Reading an Interface: A Nanobody on a PadR Family Regulator

The surface to be covered here is a mixed one: a greasy patch made by helix and loop residues, with several positively charged arginines standing around it. It belongs to a PadR family transcriptional regulator from an Alphaproteobacteria bacterium, and the binder is a nanobody, a single antibody domain that reaches its target mostly through three loops, CDR1, CDR2 and CDR3. Everything said here about structure and binding comes from computer modelling; nothing has been measured at the bench.

The target sequence: MNVATLCLGILALGDASGYEIKKRFDGPLKRIQQPSFGSIYPALTELTREGLVSCTVHAQEKRPDKKVYSITPAGRAHLKAALQESLPAPDRIHSDFLATMLFSDMLSPDFVARAVKDRIAFYRDMVDHTQCEHPSDAYSGGRAFVHGYARAVCSAAIAYLEAHAAETRQAAEDLRERRSSDATHATQPGDSAP
The starting nanobody: QVQLVESGGGLVQAGGSLRLSCTASGRTISNWAVAWFRQAPGKERDRVSAINLWLDLRWYHDSVKGRFTISRDNAKNTVYLQMNSLKPEDTAVYYCAATQILAAREPEEFAYWGQGTQVTVSS

Predicted complex (target, then binder):
Amino acid sequence: MNVATLCLGILALGDASGYEIKKRFDGPLKRIQQPSFGSIYPALTELTREGLVSCTVHAQEKRPDKKVYSITPAGRAHLKAALQESLPAPDRIHSDFLATMLFSDMLSPDFVARAVKDRIAFYRDMVDHTQCEHPSDAYSGGRAFVHGYARAVCSAAIAYLEAHAAETRQAAEDLRERRSSDATHATQPGDSAP
Amino acid sequence: QVQLVESGGGLVQAGGSLRLSCTASGRTISNWAVAWFRQAPGKERDRVSAINLWLDLRWYHDSVKGRFTISRDNAKNTVYLQMNSLKPEDTAVYYCAATQILAAREPEEFAYWGQGTQVTVSS
Repeated sequence: MNVATLCLGILALGDASGYEIKKRFDGPLKRIQQPSFGSIYPALTELTREGLVSCTVHAQEKRPDKKVYSITPAGRAHLKAALQESLPAPDRIHSDFLATMLFSDMLSPDFVARAVKDRIAFYRDMVDHTQCEHPSDAYSGGRAFVHGYARAVCSAAIAYLEAHAAETRQAAEDLRERRSSDATHATQPGDSAP
Repeated sequence: QVQLVESGGGLVQAGGSLRLSCTASGRTISNWAVAWFRQAPGKERDRVSAINLWLDLRWYHDSVKGRFTISRDNAKNTVYLQMNSLKPEDTAVYYCAATQILAAREPEEFAYWGQGTQVTVSS
């Protein structure tokens, strides 16, 4: 989603400065997108020029003037049209965890076990932080949908990691034993033997 | 199910201040949208101020900007409207309304309403 549409979306929820918009993407909206200041400020300038937002300058003591943006009726109409212009593109996923696990055959079994355990704890913490959404709500709005979706994804990841933690550990142990066995008669003592 | 109870209304002289409170019970509303509406006799219900509790974003009608401040206390499940520099034109019944609809603006989009609190500003 382009940054101009993201900015309009935030401003539909209330008035904000470019700094305040950035802070929401660094905080509660972090999992959706993280646009830079370098993209936010040009987008706000263009939205203002197009009449999709208005800008009010507030003088501040001993600080630069604060520019507060407000969505206009034209901006609301544009936002609605832009969100419906096409179906959402597939997500782009960046996962250091999955990249690490892709190469887990090169890693010690102890490290792999710690990485999986840590990732389970990370997902459990995320599930705990989204518990404000009640499972039986008949209608919960877009925010509740996003949180419920995130809970479902994290819960599935936990279930997978828990079901396969022992299998992953066993596979690493088997590989270590095979390497020791393949070293045949030049076998050195086990470096991580039980 | 949510119940909203307003308090803090009353009679005040022009230039005075009042602080309205809206306390929710039944469910936590800490991630909802909350708005203050007001209705003067013979007029339609107008949105005065709003807060998105999820993103902590605020909105003010131009007629109250700089005079009114909306705020929250999540621990008390309460939203406040601090009304300063009150004018006779601010005289109305003030309603608190809440919804889970993300970008709600119109009264029809608010699922829950308080019973209202009278604010009267004498000249």

Residues are numbered sequentially along each chain as shown. On the target, I10, L13, P28 and L29 supply much of the greasy patch, while R24, R76 and R143 supply positive charge. In the starting model, the binder's CDR2 covers the patch: L57 packs on I10, L13 and G14, L55 packs on R24, P28 and L29, and W54 lies on L29 and R143. The backbones of L55 and D56 hydrogen-bond to R24, and the backbone of R58 pairs with that of D15. From CDR1, R27 forms a salt bridge with D137 and N31 meets R143. From CDR3, Q100, I101 and L102 touch S140, Y139 and L13, and R105 sits against R76. Each mutant below is compared with the parent, the best design so far.

1. CDR3 places R105 beside an arginine of the target. What does R105K do? Predicted affinity decreases sharply, and the parent stays. In the parent, R105 packs on the target's R76 although both carry positive charge. For the mutant, the model finds no placement it trusts, so no new contacts can be read. Lysine keeps the positive charge, so it probably does nothing to ease the repulsion.

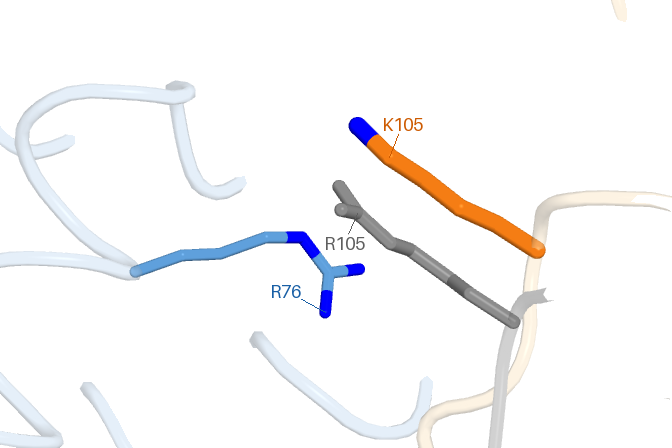
The edit R105K beside the target's R76, with the old side chain gray, the new one orange and the target's residue blue. Throughout, dashed lines are the polar contacts of just the one model drawn; some don't hold up in repeat predictions, and the text doesn't count them.

2. What if three CDR2 residues change together, N52F + L55I + D56Y? The mutant is expected to be a much weaker binder, so the parent is kept. N52 packs on the target's L13, L55 packs on R24, P28 and L29, and the backbones of L55 and D56 hydrogen-bond to R24. No dependable pose replaces these contacts. Two of the edits bring in bulky aromatic rings, which may be hard to fit, but the loss can't be pinned on any one edit.

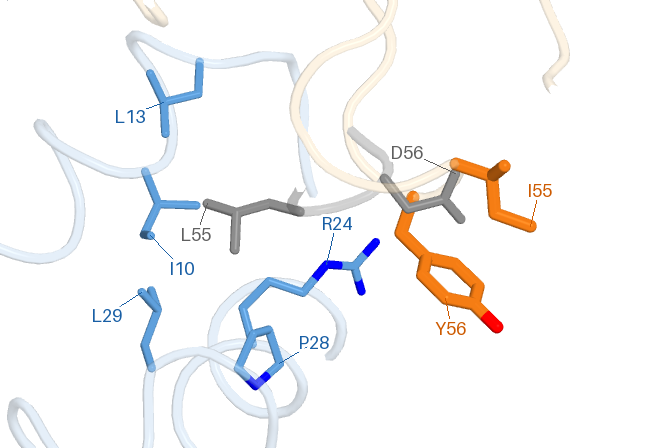
L55I and D56Y laid onto the parent's pose, near the target's I10, L13, R24, P28 and L29.

3. L57 sits in the middle of the greasy patch. Would a larger greasy side chain, L57F, serve as well? The model says no: a large predicted loss, and the parent remains. Leucine packs on the target's I10, L13 and G14, whereas the phenylalanine mutant has no reliable placement. Since both side chains are greasy, the bulk and shape of the ring are the likelier problem.

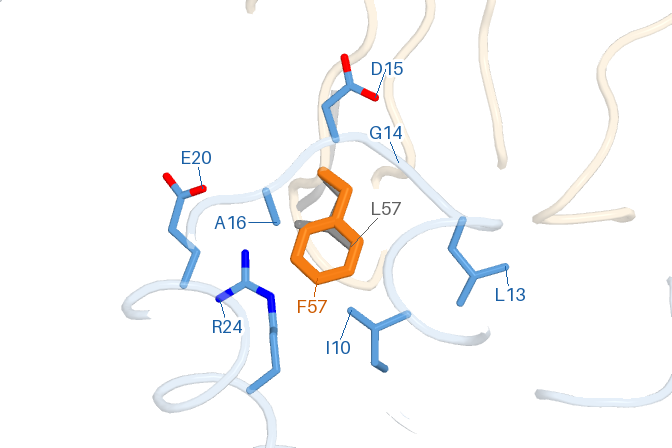
The edit L57F among the target's I10, L13, G14, D15, A16, E20 and R24.

4. In CDR3, what comes of trading one greasy side chain for another of equal size, I101L? This mutant is expected to be a stronger binder, and it becomes the new parent. The contacts don't explain why. I101 packs on the target's Y139, while L101 only grazes Y139 and G141. All that can be said is that a greasy side chain of the same size, differently branched, is tolerated here and even favored.

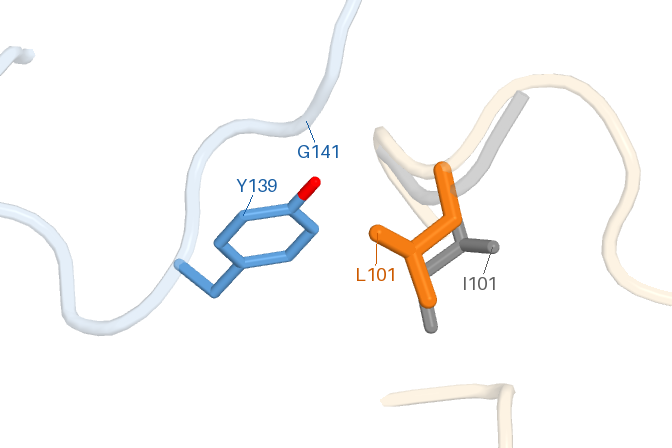
The edit I101L near the target's Y139 and G141.

5. Can CDR2 be trimmed while CDR3 is stiffened, with D56A + L57V + A103P? The combination is predicted to destabilize the complex badly, and the parent stands. Before the edits, the backbone of D56 hydrogen-bonds to the target's R24, L57 packs on L13 and G14, and A103 lightly touches L13 and R76. Afterward the model can't settle the binder. Valine is smaller than leucine and may fill the patch less well, though the other two edits could matter as much.

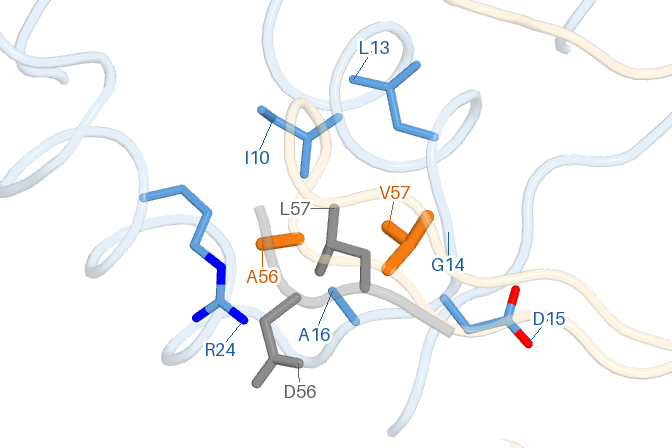
D56A and L57V laid onto the parent's pose, near the target's I10, L13, G14, D15, A16 and R24.

6. What about L57Y + Q100T + L101F, which adds two rings and shortens a polar side chain? It is expected to hurt binding severely, so nothing is carried forward. The parent's L57 packs on the target's L13 and G14, Q100 packs on S140, and L101 brushes Y139 and G141. None of this can be traced in the mutant, whose pose is uncertain. Tyrosine is bulkier than leucine and also polar at its tip, a doubtful match for a greasy patch, but the three edits are not separated.

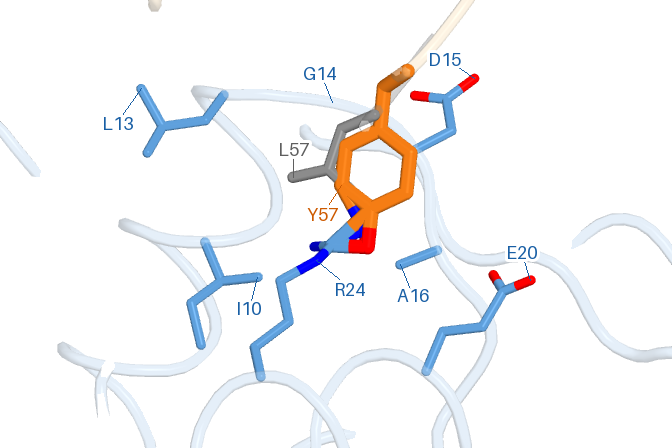
The edit L57Y among the target's I10, L13, G14, D15, A16, E20 and R24.

7. Does one extra carbon matter if the charge is kept, as in D56E? Apparently it does: predicted affinity falls a long way, and the parent holds its place. D56 touches the target's R24 through a backbone hydrogen bond, which glutamate could in principle also make. The listed contacts therefore don't explain the loss. The longer side chain may disturb the loop, but that is only a guess.

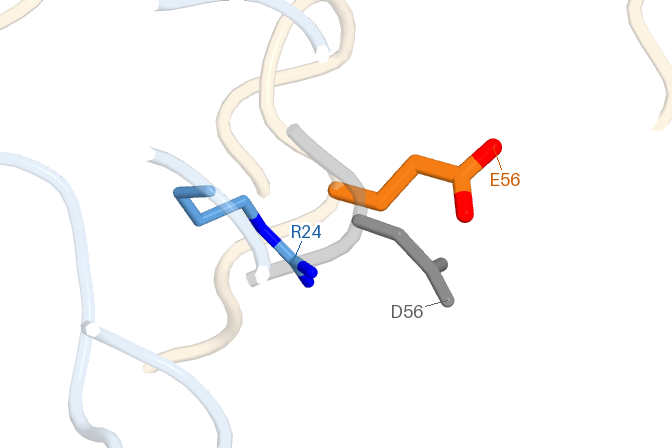
The edit D56E near the target's R24.

8. What if CDR1 is rewritten with R27D + N31Y + W32H? A large predicted loss follows, and the parent is unchanged. R27 packs on the target's H134 and forms a salt bridge with D137; N31 packs on R143 and hydrogen-bonds to it through its backbone; W32 touches R143 lightly. The mutant gives no trustworthy pose. R27D would set a negative charge where a positive one had paired with D137, a plausible contributor, though its share can't be isolated.

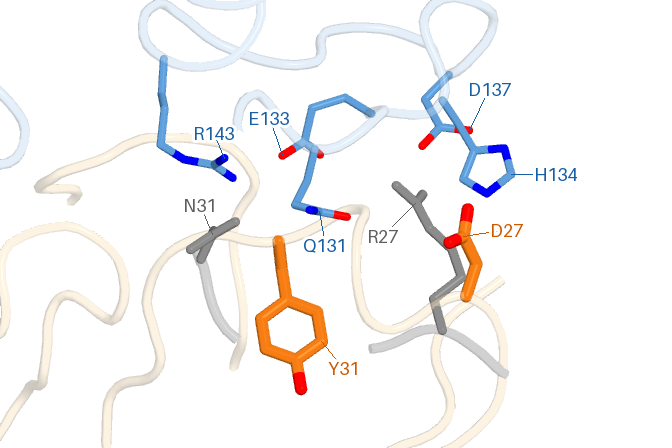
R27D and N31Y laid onto the parent's pose, near the target's Q131, E133, H134, D137 and R143.

9. Two edits now alter charge near two of the target's arginines: N31D + R105Q. How does the pair fare? It is predicted to stabilize the complex, and it becomes the parent. N31 had packed on R143 with a backbone hydrogen bond; D31 still packs there and now forms a salt bridge with it. R105 had packed on R76 despite the matching charge; Q105 packs there too and adds a hydrogen bond. Both changes swap charge for a better match to an arginine, which probably helps, but the gain belongs to the pair.

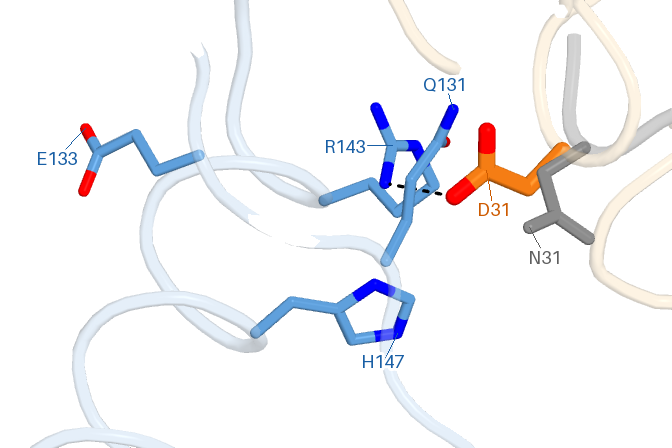
The edit N31D near the target's Q131, E133, R143 and H147.

10. Can the new aspartate and a nearby tryptophan be replaced, as D31H + W54T? The mutant is expected to bind far more weakly, so the parent stays. D31 packs on the target's R143 and forms a salt bridge with it, while W54 packs on L29, R143 and H147. The model then loses its confidence in any arrangement. Threonine is much smaller than tryptophan and can't cover the same area, which likely costs something alongside the lost negative charge.

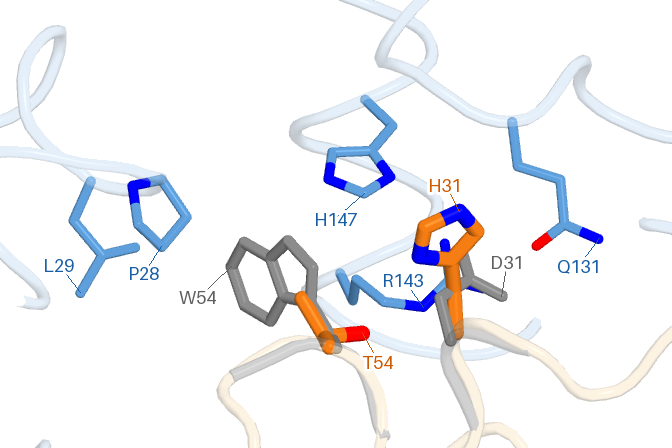
D31H and W54T laid onto the parent's pose, near the target's P28, L29, Q131, R143 and H147.

11. What does R27G + D31P + N52T do to the parent? It is expected to hurt, and heavily; the parent is retained. R27 had packed on the target's H134 and bridged to D137, D31 had paired with R143, and N52 had lightly touched L13. No replacement contacts can be read with confidence. Glycine and proline carry no charge, so both salt bridges must go, a reasonable explanation for much of the loss, though not one that separates the edits.

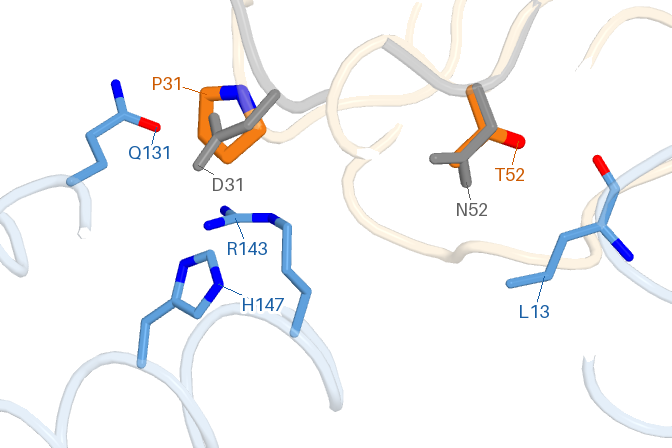
D31P and N52T laid onto the parent's pose, near the target's L13, Q131, R143 and H147.

12. Suppose charge is changed in two loops and a greasy side chain is shortened: D56K + Q100E + L101V. Is that tolerated? Predicted affinity decreases strongly, and the parent survives. D56 had offered its backbone to the target's R24, Q100 had packed on S140, and L101 had skimmed S140 and G141. The mutant has no firm pose. Lysine would bring a positive charge close to R24, an unfavorable pairing that may contribute; the roles of the other two edits stay open.

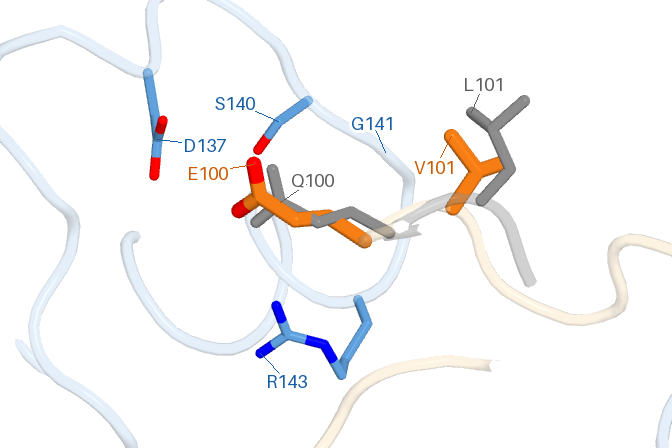
Q100E and L101V laid onto the parent's pose, near the target's D137, S140, G141 and R143.

13. And if D31M + W54L + L55Q recasts the region around R143 and the greasy patch? The complex is predicted to be greatly destabilized, and the parent is kept. D31 had its salt bridge with the target's R143, W54 packed on L29, R143 and H147, and L55 packed on P28 and L29 while its backbone bonded to R24. These contacts give way to an unsettled prediction. Methionine can't supply the negative charge that R143 had been paired with, one likely cost among three edits.

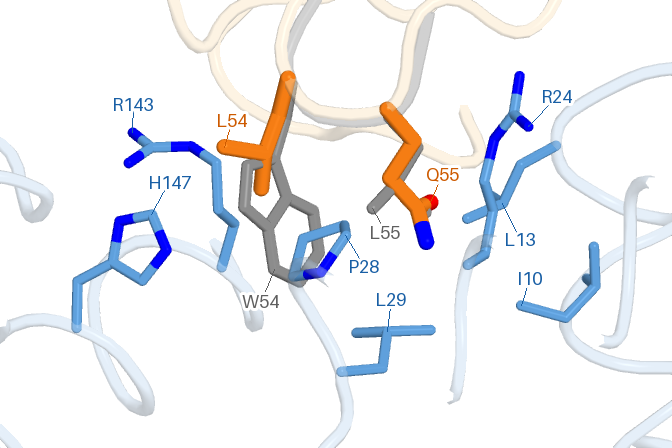
W54L and L55Q laid onto the parent's pose, near the target's I10, L13, R24, P28, L29, R143 and H147.

14. Does position 55 accept a ring, in T28S + L55F? Predicted affinity is about level with the parent, which therefore stays. F55 keeps the packing on the target's P28 and L29 and the backbone hydrogen bond to R24, and adds L13. S28 lightly touches Q131, where T28 had no steady contact. Elsewhere, D31 gains a hydrogen bond to H147, N52 packs on L13, and W54 trades L29 for V146. Phenylalanine is greasy like leucine, which probably lets it keep the same neighbors.

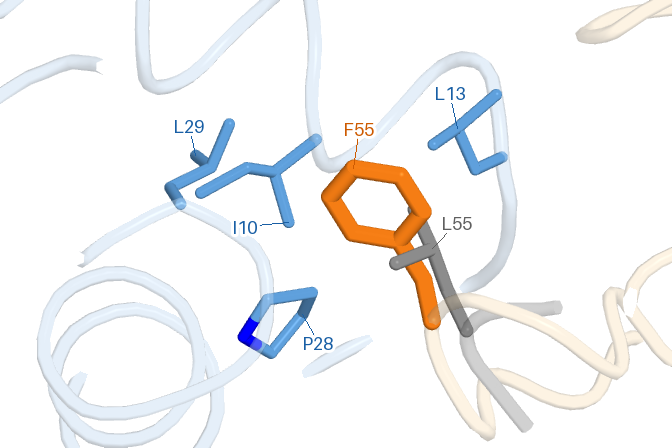
The edit L55F near the target's I10, L13, P28 and L29.

15. What if the same position becomes small and polar, with L55S alone? A severe predicted loss, and no change of parent. L55 packs on the target's P28 and L29, and its backbone bonds to R24; the serine mutant can't be placed reliably. Serine's backbone could still form that bond, so the likelier cost is the greasy side chain, which serine is too small and too polar to replace.

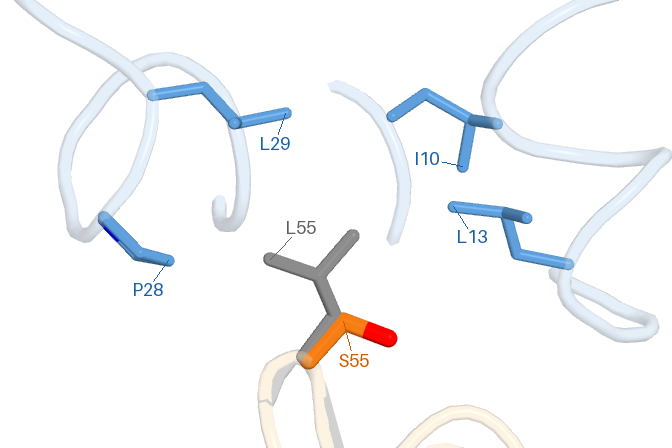
The edit L55S laid onto the parent's pose, near the target's I10, L13, P28 and L29.

16. How does CDR2 take L55P + D56S + L57R, three neighbors at once? The mutant is expected to be a far weaker binder, and the parent goes on. L55 had covered the target's P28 and L29, the backbones of L55 and D56 had held R24, and L57 had packed on L13. Once again the prediction gives no pose to rely on. Arginine puts a charge where leucine met a greasy residue, which is probably unfavorable, but three changes in a row hide their separate effects.

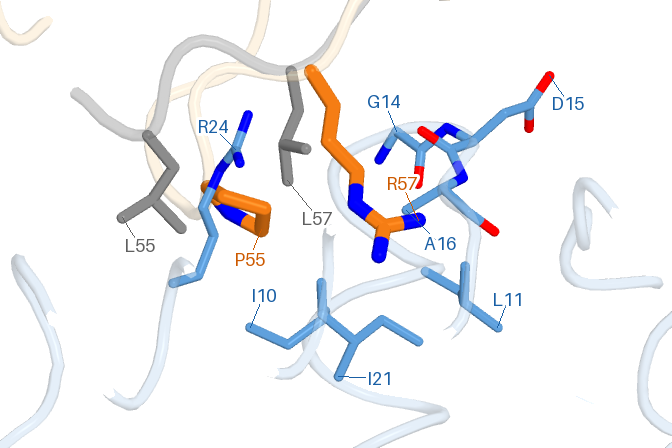
L55P and L57R laid onto the parent's pose, near the target's I10, L11, G14, D15, A16, I21 and R24.

17. Would gentler greasy swaps do better, in T28A + L57I + L102V? They are expected to hurt a great deal, and the parent remains. This time the contacts can be read, and they look healthy. I57 packs on the target's I10, L13, G14 and R24, where L57 had packed on L13; V102 packs on L13, G142 and R143, where L102 had packed on R143; A28 grazes Q131, and W59 gains G14. The contacts don't explain the loss, a reminder that more contacts need not mean tighter predicted binding.

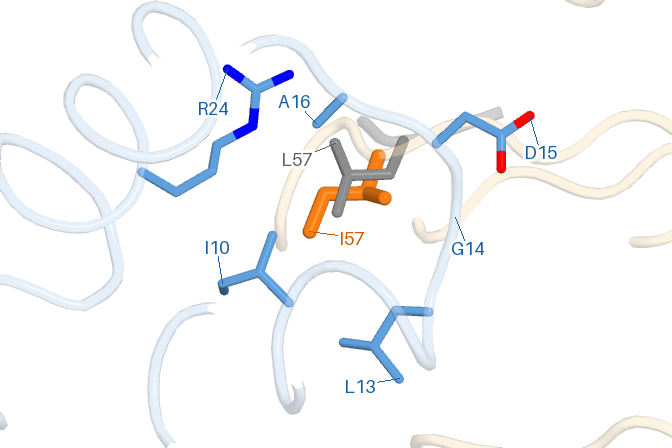
The edit L57I among the target's I10, L13, G14, D15, A16 and R24.

18. Finally in CDR3, what does Q105Y + E108S + F110Y bring? A predicted gain, and this mutant replaces the parent. Q105 had packed on the target's R76 and hydrogen-bonded to it; Y105 still packs on R76, while its side chain now hydrogen-bonds to the backbone of A12. Positions 108 and 110 have no steady target contact before or after. An aromatic ring often sits well against a positively charged arginine, so Y105 may well help, though the other two edits are not ruled out.

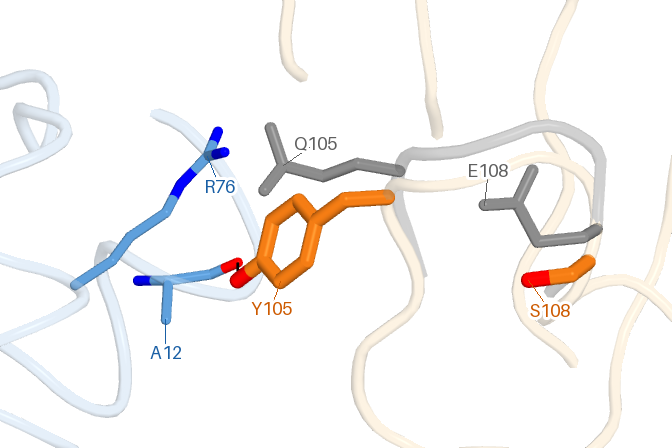
Q105Y and E108S near the target's A12 and R76.

That last mutant is the best design overall, with a large predicted gain over the starting nanobody and a modelled interface of moderate confidence. It carries N31D, I101L, R105Y, E108S and F110Y.

The final design: QVQLVESGGGLVQAGGSLRLSCTASGRTISDWAVAWFRQAPGKERDRVSAINLWLDLRWYHDSVKGRFTISRDNAKNTVYLQMNSLKPEDTAVYYCAATQLLAAYEPSEYAYWGQGTQVTVSS

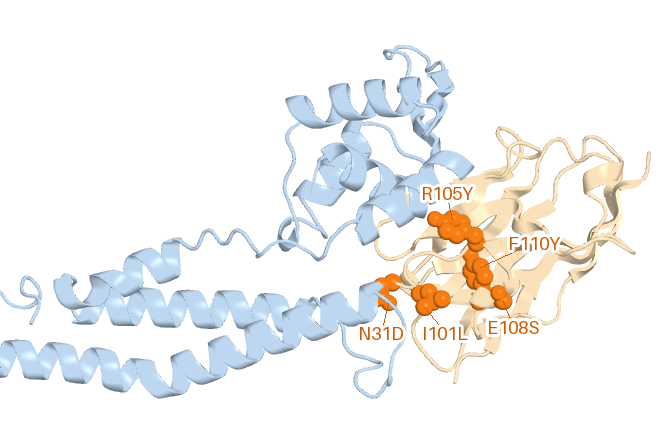
The whole final complex, target pale blue and binder pale orange, with the side chains that differ from the start shown as orange spheres.

What does this target want from a binder? The predictions favor a greasy center with matched charge around it. At 57 they favor leucine: phenylalanine alone costs a great deal, and valine, tyrosine, arginine and isoleucine all appear in losing combinations. At 55 they favor a large greasy side chain over the target's P28 and L29. Serine alone fares badly, while phenylalanine, tried with T28S, about holds level. At 56, aspartate is best kept; even glutamate alone is costly, for reasons the contacts don't show. Tryptophan at 54 covers L29, R143 and H147, and both smaller replacements lose, though always in company.

Around the center, charge should answer charge. Aspartate at 31 suits R143, and arginine at 27 suits the side of the target near H134 and D137, but the evidence for both comes from grouped edits. At 105, beside R76, the predictions favor a neutral side chain that can hydrogen-bond, with tyrosine in the best design; lysine there is best avoided. Leucine at 101 is favored over isoleucine, without a clear reason from contacts. Q100 and L102 were changed only within losing groups, so keeping them is the cautious choice. The effects of 108 and 110, which don't steadily touch the target, remain unresolved.